The starting design is a 94-residue minibinder that rests its second and third helices against VorC, a ketoisovalerate oxidoreductase subunit from Spirochaetota.

Target sequence: MNYVYIEPDECKGCRLCVHFCPNNCLTIGSQINQLGYQATIFRSDKCTACGICYYVCPEPGAITVHSGEDVIPEELKKGASFA

Starting binder: GLSYRDKKRLVRDLRSILRDLRRALRIRSPGERRRALFRVIRRLKRVALRYPLSPRQMEAYESLHLAIIGMVMLGARYNVEGMLEDFIRVVENQ

Folding the sequences together gives this model.
């Protein structure tokens, strides 16, 4: 299984990763992070680990792509992002 | 700001990335060039994590990154080589 972790306090909410995800796995969360932005969250089981979100994100520490995992973090199973 | 040694290391790393960028821009195969430009982006992101960039240096990095993405993803035309040289100058002047 594949998923994307977004570090909420590195994200500035530019939405590039949401726009370019070919499987629509990302959206803007409702919580305001410490920088004052609504950070992107991951909320889909259709991720292909293509890495596009990582490459388009201008914030160097914000996005990590995980591929081939047998276990998805419990927060993602409940539809919550990693905060 | 960066220490003198960290500034020297950062400039050295950025000039190495500039060589990679120049090489990538000369690739004729669109698929091969895209992969090379993504490698340049990866190197830039790693440098931006490794060194504590000032707000002005981070702005220069982010502008360059977005320009490369616009070129790769949208077919936009930017002088990304000149932008990386500008980023190096911003680092050198701080």

On binder helix 2, Phe38 and Ile41 meet the target's Tyr55, while Lys45, Ala48 and Leu49 gather around Pro60 in a target loop. Helix 3 runs past the target's Pro58 and Val56 to its Phe20. All structures and outcomes here are computed, not measured. Each mutant is made from the baseline, the best design so far, and compared with it.

## Mutant 1: L49N and I69E

Problem: Binder Leu49 touches target Pro60, and binder Ile69 touches target Val56. Is the predicted effect of L49N with I69E on affinity enhancing, neutral or detrimental?

Solution: Strongly detrimental. No reliable pose emerges, perhaps because polar side chains suit these hydrophobic partners poorly.

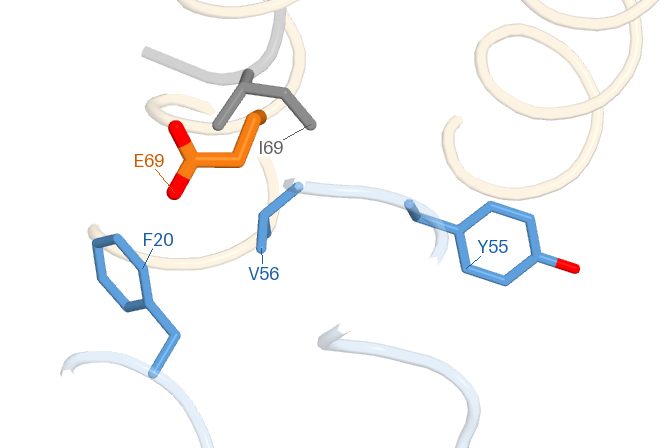
I69E near target Phe20, Tyr55 and Val56, with the old side chain gray, the new one orange and the target's residues blue. Here and below, any dashes link polar atoms that lie close in one sampled model; a bond that most other predictions lack is treated as absent in the text.

## Mutant 2: K45R and I69P

Problem: Binder Lys45 hydrogen-bonds to the target backbone at Tyr54 and Cys57 and lies against Tyr54 and Pro60. Binder Ile69 covers target Val56. Are K45R and I69P likely to reinforce the interaction?

Solution: No, they are predicted to undermine it badly. The binder's placement becomes uncertain. Proline may disrupt helix 3, though arginine could also contribute.

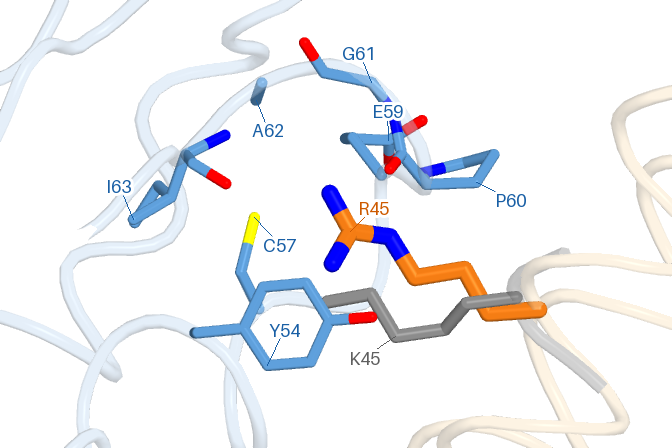
K45R, laid onto the baseline pose, near target Tyr54, Cys57 and Pro60.

## Mutant 3: F38R and H65R

Problem: Binder Phe38 rests on target Tyr55. Binder His65 hydrogen-bonds to the target backbone at Tyr55 and Cys57 and touches Val56, Cys57 and Pro58. Do F38R and H65R weaken or strengthen the modelled association?

Solution: They weaken it greatly. No convincing pose remains, possibly because long, charged arginines fit poorly where the rings sat.

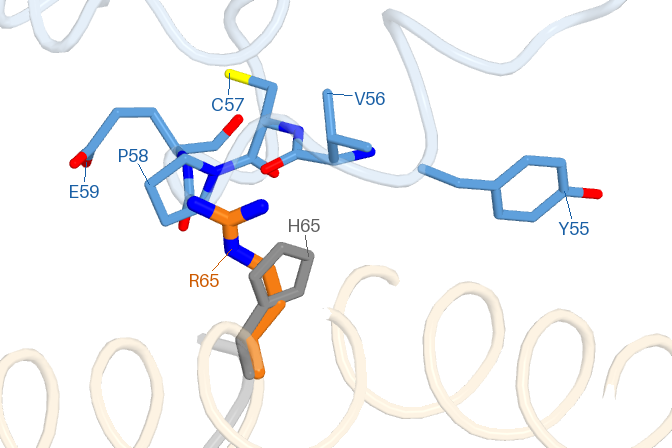
H65R, laid onto the baseline pose, beside target Tyr55 through Glu59.

## Mutant 4: K45Q and L74R

Problem: Binder Lys45 bonds to the target backbone, and binder Leu74 meets target Phe20. How would you classify the predicted effect of K45Q with L74R on affinity?

Solution: Strongly detrimental. Without a dependable pose, contacts cannot show which substitution is responsible.

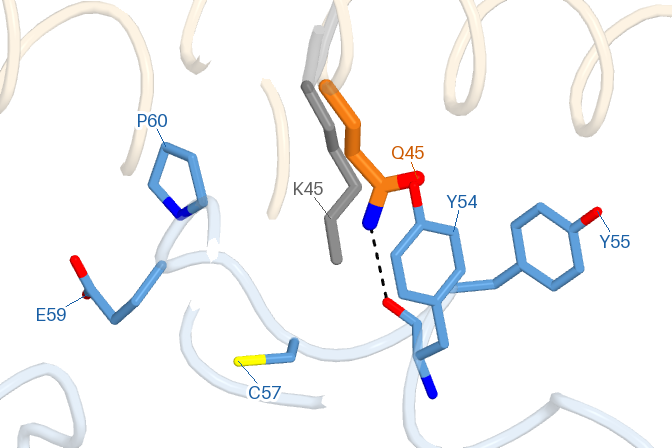
K45Q near target Tyr54, Cys57 and Pro60.

## Mutant 5: K45F

Problem: Binder Lys45 reaches the backbone of target Tyr54 and Cys57. Is K45F likely to reinforce the interaction?

Solution: No, it is expected to undermine it severely. The model finds no clear placement. The ring cannot make lysine's hydrogen bonds and may be too bulky here.

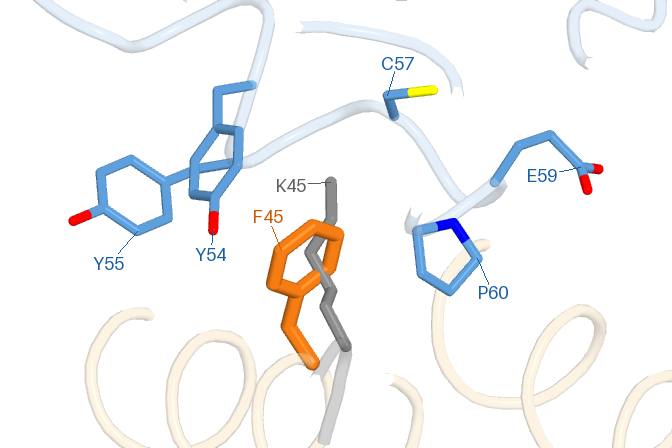
K45F beside target Tyr54, Cys57 and Pro60.

## Mutant 6: K45L and L49Y

Problem: Binder Lys45 and Leu49 both touch target Pro60. Do K45L and L49Y weaken or strengthen the predicted association?

Solution: They weaken it. Leu45 touches target Tyr54 but loses Pro60 and the backbone bonds. Tyr49 contacts target Pro60 and Gly61, and binder Arg42 settles against target Tyr55, apparently without making up the difference.

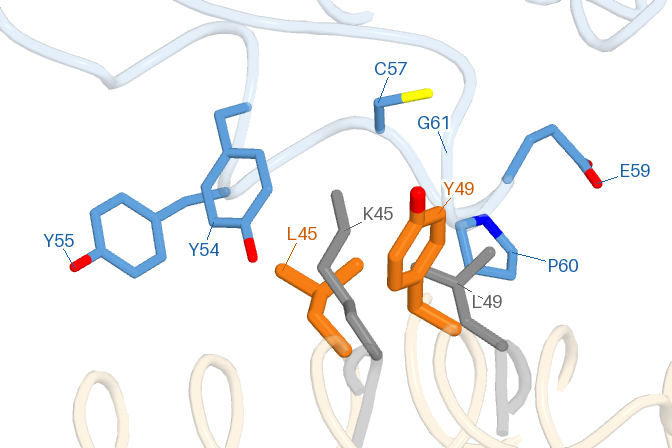
K45L and L49Y near target Tyr54, Pro60 and Gly61.

## Mutant 7: F38R and L74E

Problem: Binder Phe38 and Leu74 lie against target Tyr55 and Phe20, respectively. Is F38R with L74E enhancing, neutral or detrimental for computed affinity?

Solution: Detrimental. Arg38 only grazes Tyr55 and Glu74 finds no lasting partner, although binder His65 gains a bond to the backbone of target Val56. The target's rings probably prefer hydrophobic neighbors.

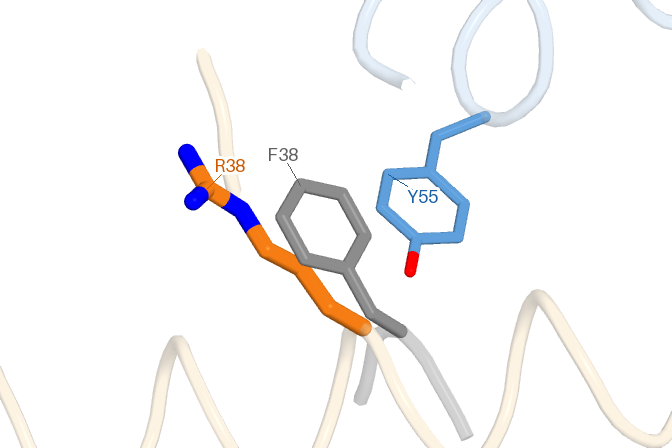
F38R beside target Tyr55.

## Mutant 8: K45L

Problem: Binder Lys45 combines backbone bonds with packing against target Tyr54 and Pro60. Is K45L alone likely to reinforce the interaction?

Solution: No, it is predicted to undermine it heavily, leaving no trustworthy pose. Mutant 6 suffers less, so L49Y seems to cushion the loss, perhaps through its reach to target Gly61.

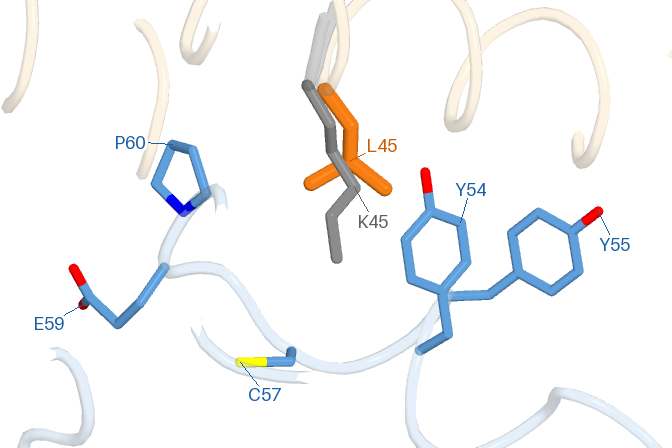
K45L near target Tyr54, Cys57 and Pro60.

## Mutant 9: R42N and K45Q

Problem: Binder Arg42 only brushes target Tyr54 and Tyr55, while binder Lys45 bonds to the nearby backbone. Do R42N and K45Q weaken or strengthen the modelled association?

Solution: They weaken it greatly. Yet Asn42 hydrogen-bonds to Tyr54 and touches Tyr55, Gln45 keeps the backbone bonds, and binder Met58 meets target Pro60. The contacts explain little, though position 45's lost charge or lost Pro60 contact may matter.

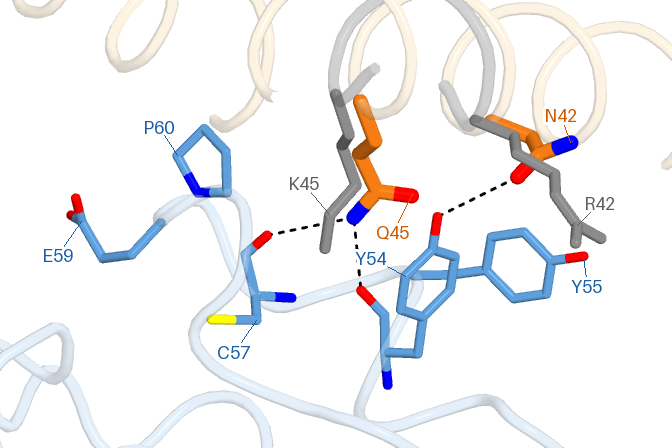
R42N and K45Q near target Tyr54, Tyr55, Cys57 and Pro60.

## Mutant 10: R42D and V90T

Problem: Binder Arg42 skims target Tyr54 and Tyr55, and Val90, on binder helix 4, has no stable target contact. How would you classify the predicted effect of R42D with V90T on affinity?

Solution: Enhancing, and both join the baseline. Asp42 hydrogen-bonds to Tyr54 and packs against it, while Thr90 stays off the interface. Binder Glu62 loses its salt bridge to target Lys12, and binder Leu66 leaves target Pro58. The Tyr54 contact may help, but neither substitution is tested alone.

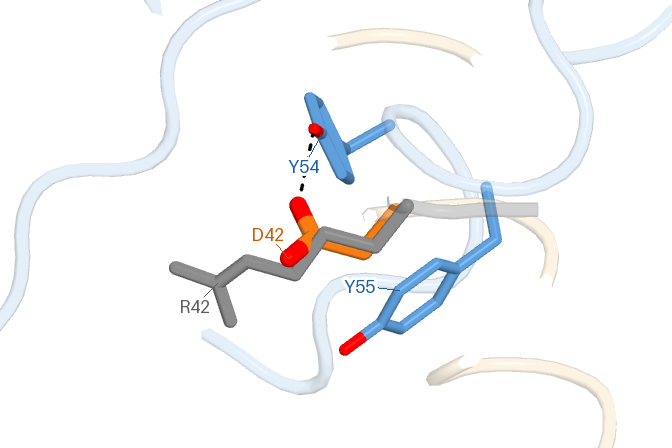
R42D beside target Tyr54 and Tyr55.

## Mutant 11: F38Y and I69F

Problem: Binder Phe38 and Ile69 cover target Tyr55 and Val56, respectively. Are F38Y and I69F likely to reinforce the interaction?

Solution: No, they are expected to undermine it. Tyr38 keeps Tyr55, and Phe69 spreads across target Phe20, Ile52, Tyr55 and Val56. However, binder Asp42 and Tyr61 lose their packing against target Tyr54 and Pro60, so the added bulk may shift the fit.

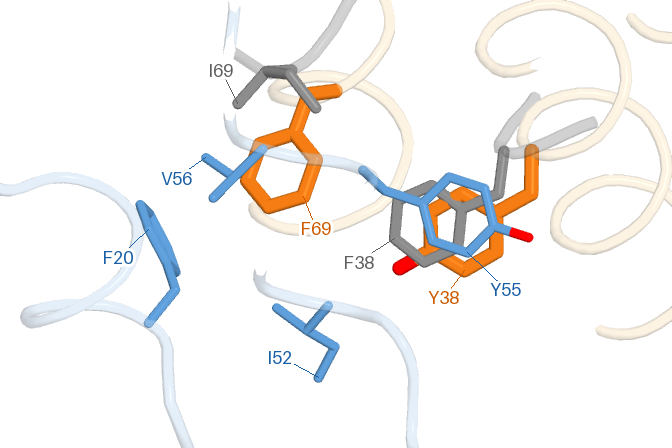
F38Y and I69F with target Phe20, Ile52, Tyr55 and Val56.

## Mutant 12: K45I and L49Q

Problem: Binder Lys45 bonds to the target backbone and, like binder Leu49, touches target Pro60. Do K45I and L49Q weaken or strengthen the predicted association?

Solution: Neither appreciably, so the baseline stands. Ile45 lacks the backbone bonds but still touches target Tyr54 and Pro60, and Gln49 reaches Pro60 and Gly61. Binder Tyr61 loses a backbone bond to target Pro58. Packing may offset the missing bonds.

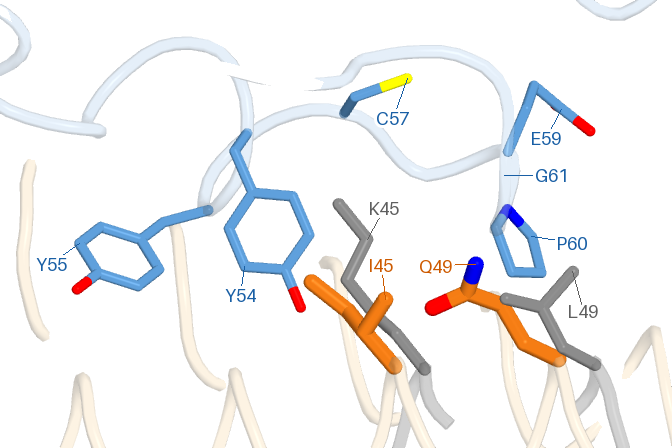
K45I and L49Q near target Tyr54, Pro60 and Gly61.

## Mutant 13: M58Y

Problem: Met58, on binder helix 3, makes no persistent target contact. Is M58Y enhancing, neutral or detrimental for predicted affinity?

Solution: Enhancing, and it is carried forward. Tyr58 hydrogen-bonds to target Glu59 and lies against Pro60, which binder Tyr61 gives up. A ring tipped with a hydroxyl seems well matched to a proline beside an acid.

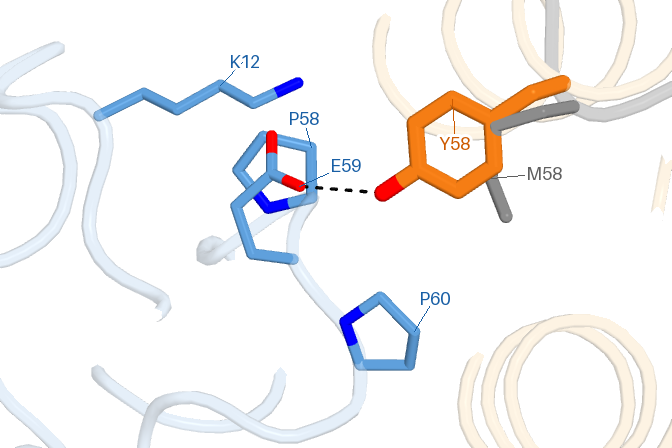
M58Y near target Lys12, Pro58, Glu59 and Pro60.

## Mutant 14: Y61R and L84M

Problem: Binder Tyr61 touches target Pro58 and bonds to its backbone, while Leu84, on binder helix 4, has no regular target partner. Are Y61R and L84M likely to reinforce the interaction?

Solution: Yes, reinforcement is predicted, and both enter the baseline. Arg61 keeps the bond and moves its packing to target Pro60, Met84 stays off the interface, and binder His65 stops packing against target Val56 and Cys57. Positive charge near target Glu59 might help, but the substitutions' effects cannot be separated.

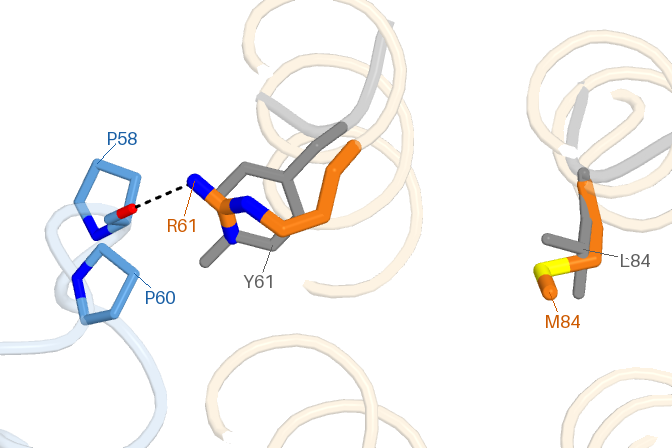
Y61R and L84M, with target Pro58 and Pro60.

## Mutant 15: F38V and M73Y

Problem: Binder Phe38 meets target Tyr55, and binder Met73 meets target Phe20. Do F38V and M73Y weaken or strengthen the computed association?

Solution: They weaken it. Both keep their partners, Tyr73 adds target Val56, and binder Glu62 touches target Pro58. These contacts do not explain the decline, though valine may cover Tyr55 less fully.

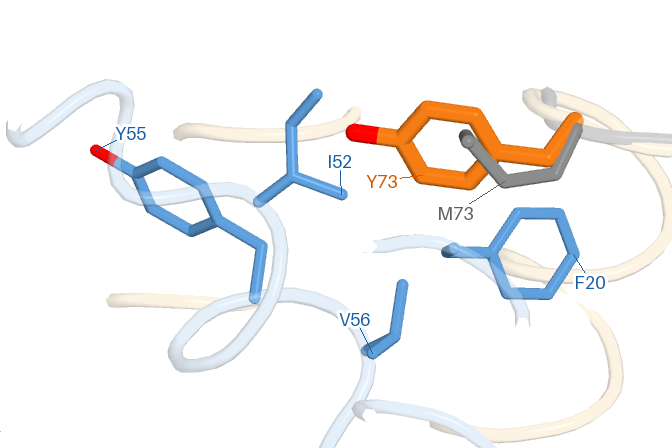
M73Y near target Phe20, Ile52, Tyr55 and Val56.

## Mutant 16: H65I

Problem: Binder His65 now bonds to the backbone of target Tyr55 and rests on Pro58. How would you classify the predicted effect of H65I on affinity?

Solution: Detrimental. Ile65 keeps Pro58 but cannot make the bond. Binder Met73 gains target Val56, but binder Ala48 and Tyr58 leave target Pro60, and binder Arg61 loses its backbone bond. Histidine may help align the binder with the loop.

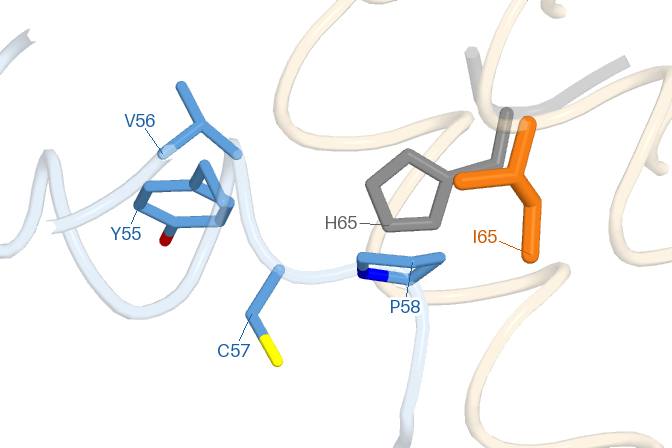
H65I beside target Tyr55, Val56, Cys57 and Pro58.

## What VorC wants from a binder

The best design is mutant 14, carrying R42D, M58Y, Y61R, L84M and V90T. It is predicted to bind far better than the start, with a confidently modelled interface.

Final binder: GLSYRDKKRLVRDLRSILRDLRRALRIRSPGERRRALFRVIDRLKRVALRYPLSPRQYEARESLHLAIIGMVMLGARYNVEGMMEDFIRTVENQ

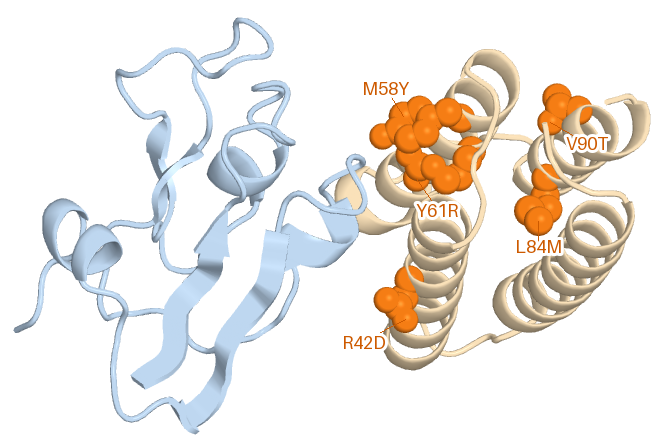
The final complex, with the target pale blue, the binder pale orange and side chains that differ from the start as orange spheres.

Along the target's helices, the predictions favor hydrophobic cover: binder Phe38 and Ile41 on target Tyr55, binder Ile69 on target Val56, and binder Met73 and Leu74 on target Phe20. In the loop, target Pro60 takes binder Ala48 and Leu49, and target Pro58 takes binder Leu66.

Around that loop, they favor side chains that both pack and hydrogen-bond. Binder Lys45, Arg61 and His65 reach the target backbone, while binder Asp42 and Tyr58 bond to target Tyr54 and Glu59. Of the retained substitutions, only M58Y shows its benefit alone.

The predictions argue against charges on the hydrophobic patch, proline within helix 3 and added bulk at binder position 69, although those lessons come from paired substitutions. They also favor keeping binder His65 and Lys45: every mutant replacing that lysine fares worse except K45I with L49Q, which roughly breaks even.